# Notebook: an antibody Fv against a fimbrial protein

Target, a fimbrial protein from Enterobacterales: MWKRGSRSTEGQIVKLGQVRTAKLAKAGDFSENTNFTIQLNDCDSKVASTAKVAFTGVSAAGQDDVLAVSSSSAGGAKNVGIQILDSKSAPMSFDGAGFGNATKLHDGKNIIPFQARYYALGATEPGIANANATFAVQYE

Starting design, an antibody Fv numbered sequentially along each chain (H: heavy, L: light): VH: DVQLQESGPSLVKPSQTLSLTCSVTGDSISNGELSWIRKFPGNRLEYMGFVNAKGETGYNPSLKSRISITRDTSKNQYYLDLNSVTTEDTATYYCANLQLDYWGQGTLVTVSA VL: DIVLTQSPATLSVTPGNSVSLSCRASQSVDIFLHWYQQKSHESPRLLIKYADMRLSGIPSRFSGSGSGTDFTLSINSVETEDFGMYFCQQSKDYLYTFGGGTKLEIK

Structures and outcomes alike are computed, not measured: each change in binding reflects how a structure prediction model scores that variant's interface.

## CDR-L2

Trial 1 makes one mutation, L:Y50S, in CDR-L2 of the starting design, which serves as the first reference. Predicted affinity decreases, so the reference stays as it is. Serine is much smaller than tyrosine and lacks its ring, but neither version has a confidently modelled pose, so there are no contacts to explain the result.

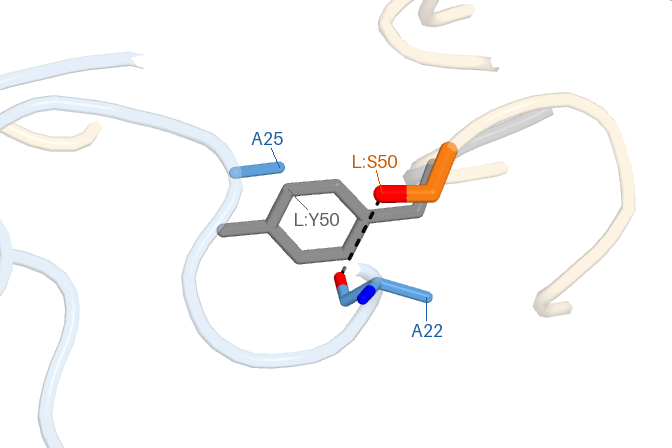
Close-up of L:Y50S, with the old side chain in gray, the new one in orange and the target's A22 and A25 in blue; the old binder is laid onto the new pose. These views use one predicted model apiece and draw its polar contacts as dashes; a bond that most other predictions lack is treated as absent in the text.

## CDR-H3

Trial 2 joins two neighboring mutations in CDR-H3, H:L98F/H:Q99L. Predicted affinity is higher, and the pair becomes the new reference. The model now settles on a pose in which H:F98 lies against the target's S89 and Q115, while H:L99 rests on S87 and P113. A plausible reason is that the pair offers more nonpolar surface than leucine and glutamine did. The two arrive together, so neither can be credited alone.

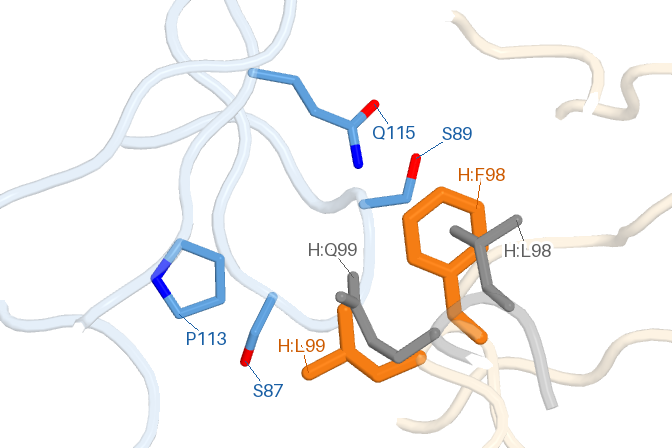
Close-up of H:L98F/H:Q99L with the target's S87, S89, P113 and Q115.

## CDR-L2 with CDR-L3, CDR-H3 and CDR-L1

Trial 3 combines L:Y50N in CDR-L2 with L:D93F in CDR-L3. The drop in predicted affinity is large, and the reference is kept. There, L:Y50 packs against the target's I111, and L:D93 makes only slight contact with N35. The variant has no trustworthy pose. Asparagine is small and polar, which probably suits I111 less well than a tyrosine ring, but the share due to L:D93F is unknown.

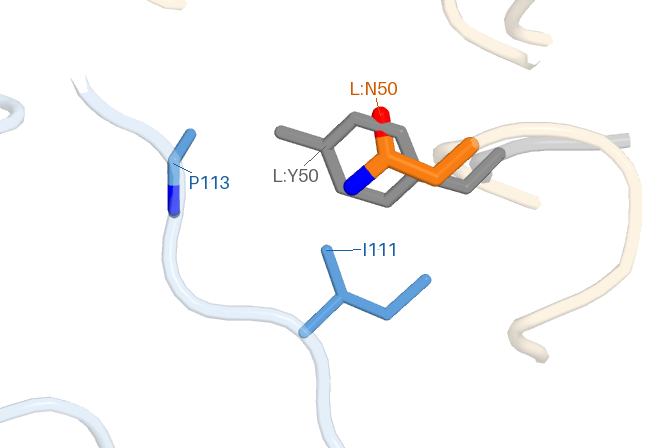
Close-up of L:Y50N with the target's I111 and P113.

Trial 4 returns to CDR-H3 with H:F98N/H:L99F, which moves the phenylalanine one place along and puts a polar residue where it stood. Predicted affinity is far lower, and the mutations are dropped. The reference contacts, H:F98 on the target's S89 and Q115 and H:L99 on S87 and P113, are no longer confidently modelled. Losing the nonpolar side chain at H:98 may matter, though the pair leaves this unproven.

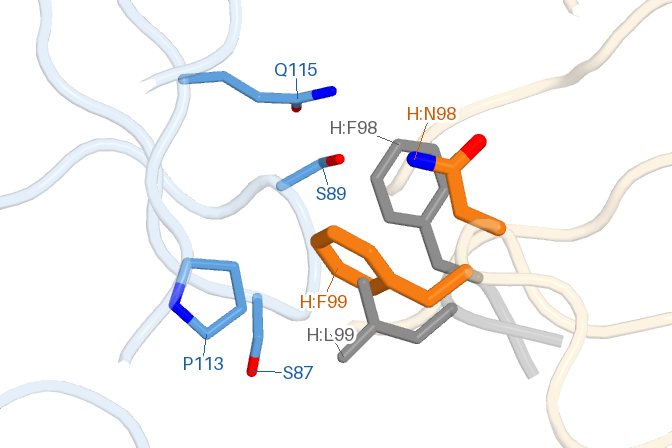
Close-up of H:F98N/H:L99F with the target's S87, S89, P113 and Q115.

Trial 5 pairs L:F32Q in CDR-L1 with L:Y50L in CDR-L2. Again predicted affinity falls a long way, and the reference stands. In it, L:F32 covers the target's N35, F36 and T37, while L:Y50 sits on I111. Glutamine brings polarity to the first site; leucine stays nonpolar at the second but has no ring. Either loss could contribute, and the variant's uncertain pose does not separate them.

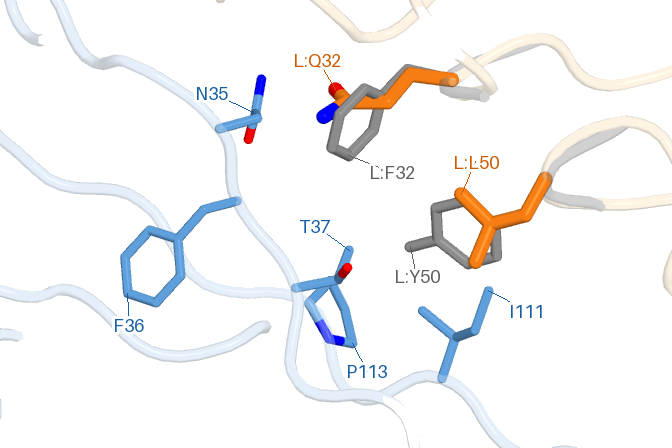
Close-up of L:F32Q/L:Y50L, laid onto the earlier design's pose, with the target's N35, F36, T37, I111 and P113.

## CDR-H2 and CDR-L3

Trial 6 tests H:K54R in CDR-H2 together with L:Y94D in CDR-L3. Predicted affinity is much lower, and neither mutation is kept. In the reference, H:K54 forms a salt bridge with the target's D65 and packs on P91, and L:Y94 leans on E32. Arginine keeps lysine's positive charge, whereas aspartate replaces a large aromatic side chain with a small, negative one. With no confident pose for the variant, the contacts cannot say which change does the harm.

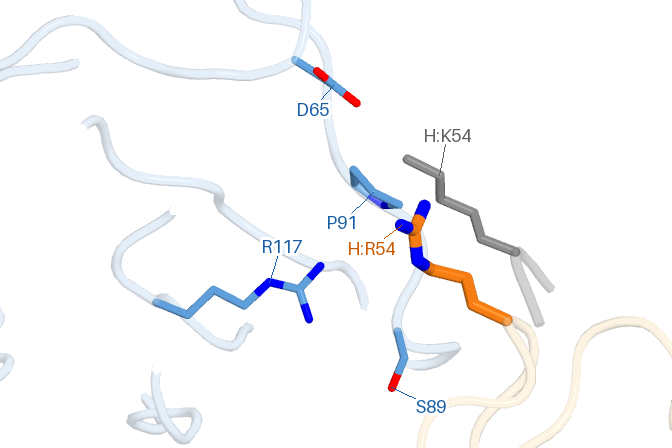
Close-up of H:K54R with the target's D65, S89, P91 and R117.

## CDR-L2 and CDR-L3

Trial 7 isolates the CDR-L2 position with L:Y50H alone. Predicted affinity decreases sharply, and tyrosine stays in the reference. With no second mutation to share the blame, the loss belongs to this replacement. Histidine has a ring too, but a smaller and more polar one, so it probably covers the target's I111 less well. The model finds no confident pose to show what replaces that contact.

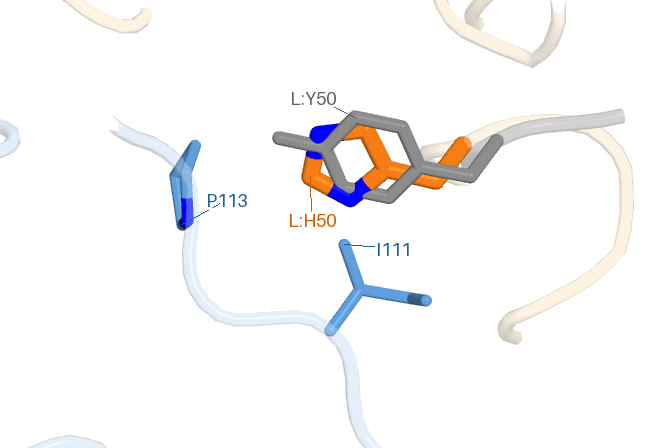
Close-up of L:Y50H with the target's I111 and P113.

Trial 8 joins L:Y50K in CDR-L2 to L:Y94F in CDR-L3. The outcome is a far lower predicted affinity, and the reference is unchanged. Lysine puts a positive charge where L:Y50 met the nonpolar I111 of the target, a likely mismatch. L:Y94F is the milder change, removing a hydroxyl from a side chain that packs on E32, but its own effect is not isolated.

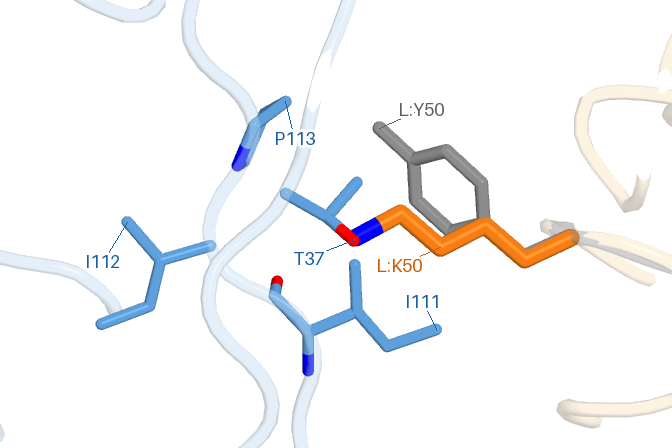
Close-up of L:Y50K, laid onto the earlier design's pose, with the target's T37, I111, I112 and P113.

Trial 9 changes two CDR-L2 residues, L:Y50M/L:D52W. Predicted affinity is again far below the reference, which is retained. L:D52 forms a salt bridge with the target's K109, and uncharged tryptophan cannot replace it. Methionine is nonpolar but lacks the tyrosine ring that packs on I111. Both losses are reasonable suspects, and the trial does not tell them apart.

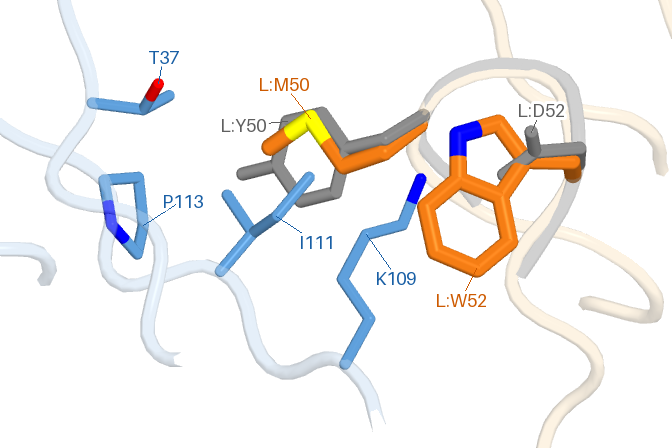
Close-up of L:Y50M/L:D52W, laid onto the earlier design's pose, with the target's T37, K109, I111 and P113.

Trial 10 sets L:Y50Q in CDR-L2 beside L:K92R in CDR-L3. Predicted affinity drops heavily, and both mutations are discarded. Glutamine gives up the aromatic surface that meets the target's I111. L:K92 reaches N35 through a backbone hydrogen bond, and arginine preserves its side chain's charge, so nothing obvious counts against L:K92R. Still, its effect cannot be read separately.

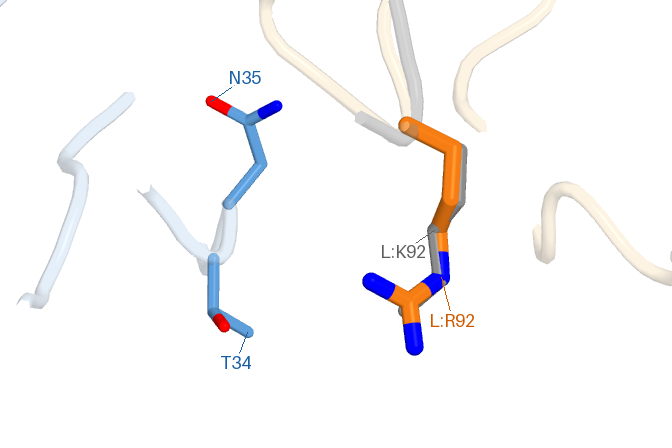
Close-up of L:K92R, laid onto the earlier design's pose, with the target's T34 and N35.

## CDR-H2, CDR-L3 and CDR-L1

Trial 11 brings back H:K54R, this time with L:D93R in CDR-L3. Predicted affinity increases, and the pair enters the reference. H:R54 gives up the salt bridge with the target's D65 but keeps its packing on P91 and hydrogen-bonds to the backbone of S89, despite lying near the like-charged R117. L:R93 makes slight contact with N33 and T34. Nearby, H:E33 gains a hydrogen bond to S89 and L:K92 gains further bonding to N35, while H:L99 loses its packing on P113. The new hydrogen bonds may outweigh the losses, but credit stays with the pair.

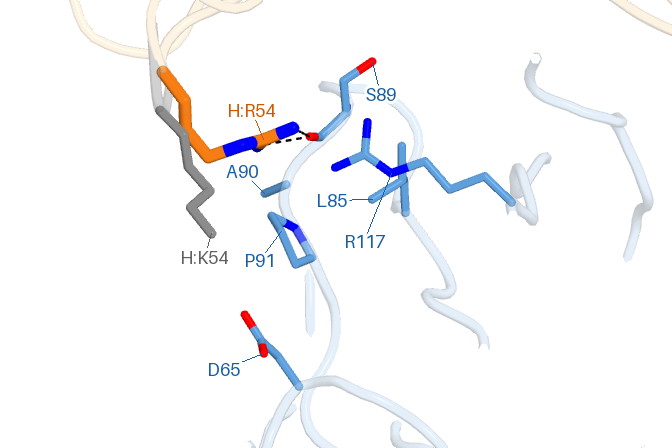
Close-up of H:K54R with the target's D65, L85, S89, A90, P91 and R117.

Trial 12 is a single mutation in CDR-L1, L:F32L. Predicted affinity is higher, and leucine joins the reference. The contacts do not explain why: L:F32 packs on the target's N35, F36 and T37, whereas L:L32 packs on N35 only, and L:Y96 loses a hydrogen bond to Q115. What can be said is that a smaller nonpolar side chain is accepted here.

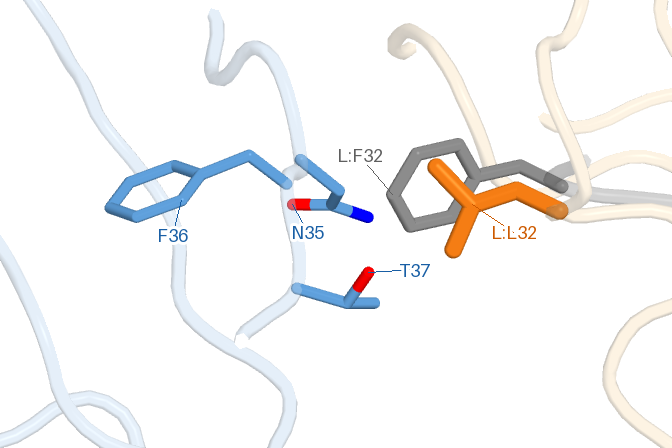
Close-up of L:F32L with the target's N35, F36 and T37.

## CDR-H3, CDR-L2 and CDR-L3

Trial 13 makes three mutations at once: H:D101G in CDR-H3, L:M53I in CDR-L2 and L:Y94E in CDR-L3. Predicted affinity rises, and all three are carried forward. H:101 has no steady contact with the target before or after, and L:I53 packs on K109 and I111 just as methionine did. The visible change is at L:94, where glutamate loses the packing on E32, keeps the backbone bond with N33 and adds hydrogen bonds to N33 and Q115. Those polar contacts may help, but the trial does not isolate them.

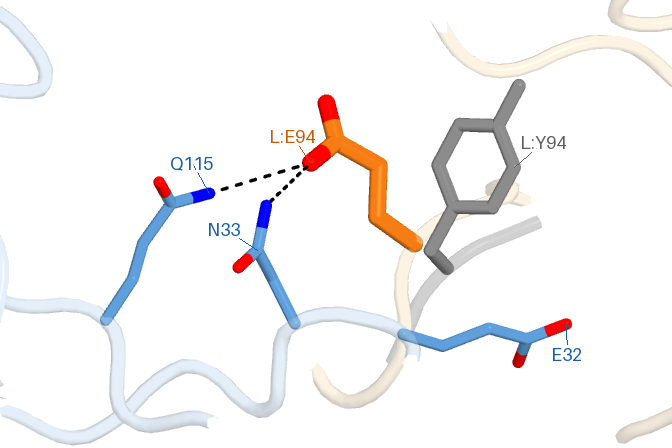
Close-up of L:Y94E with the target's E32, N33 and Q115.

## CDR-H2

Trial 14 reverses one earlier change in CDR-H2, H:R54K. Predicted affinity is about the same, so the reference keeps arginine. H:R54 packs on the target's S89 and P91, close to R117; H:K54 packs on S89 and A90 instead, and H:L99 loses its packing on S87. Both side chains are long and positively charged, which may be why the exchange matters so little.

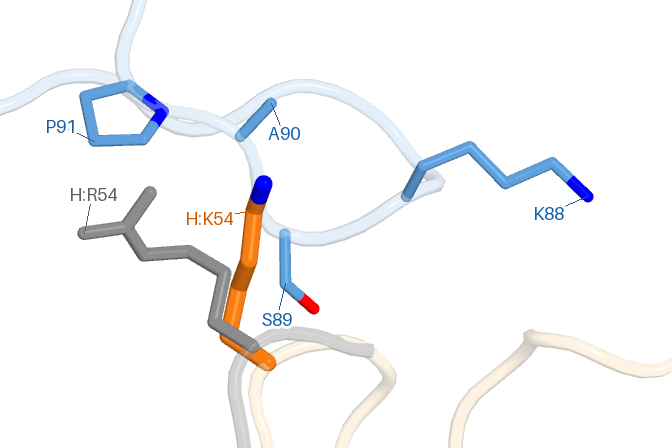
Close-up of H:R54K with the target's K88, S89, A90 and P91.

## The final design

The best design is the reference set in trial 13, and its predicted affinity is far higher than that of the starting design: VH: DVQLQESGPSLVKPSQTLSLTCSVTGDSISNGELSWIRKFPGNRLEYMGFVNARGETGYNPSLKSRISITRDTSKNQYYLDLNSVTTEDTATYYCANFLLGYWGQGTLVTVSA VL: DIVLTQSPATLSVTPGNSVSLSCRASQSVDILLHWYQQKSHESPRLLIKYADIRLSGIPSRFSGSGSGTDFTLSINSVETEDFGMYFCQQSKRELYTFGGGTKLEIK

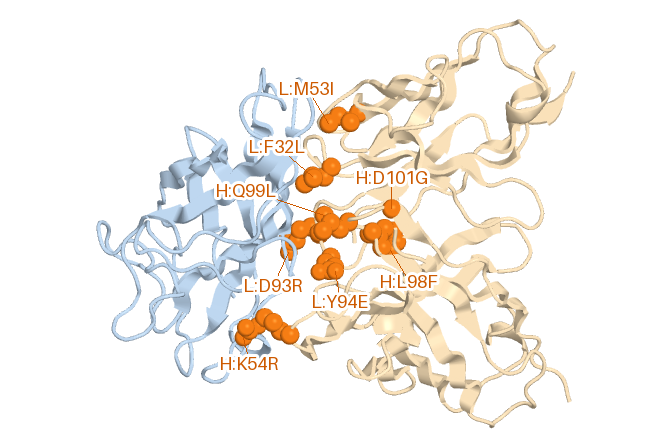
The whole final complex, with the target in pale blue, the binder in pale orange and the side chains that differ from the start as orange spheres.

## What this target wants from a binder

The predictions most clearly favor tyrosine at L:50, where it packs on the target's T37 and I111 in the final model. Every replacement tried there comes with lower predicted affinity, and histidine does so alone in a well-modelled reference. Small, polar, charged or merely nonpolar substitutes are best avoided.

Around it, an acid at L:52 suits the target's K109, though its loss is tested only alongside a change at L:50. A nonpolar residue at L:53 packs on K109 and I111. At L:32, leucine is favored over phenylalanine; glutamine looks risky, but is tried only in a pair.

In CDR-L3, backbone bonds from L:91 and L:92 to N35 help hold the modelled interface. Arginine at L:93 and glutamate at L:94 offer polar contacts to T34, and to N33 and Q115, respectively. Both arrive in favorable combinations, so their separate worth is open.

On the heavy chain, the predictions favor phenylalanine at H:98 followed by leucine at H:99, with H:L99 packing on S87 and P113. Position H:54 wants a long, positive side chain, with little to choose between arginine and lysine. Nearby, H:E56 pairs with the target's R117, a salt bridge worth keeping although no trial tests it.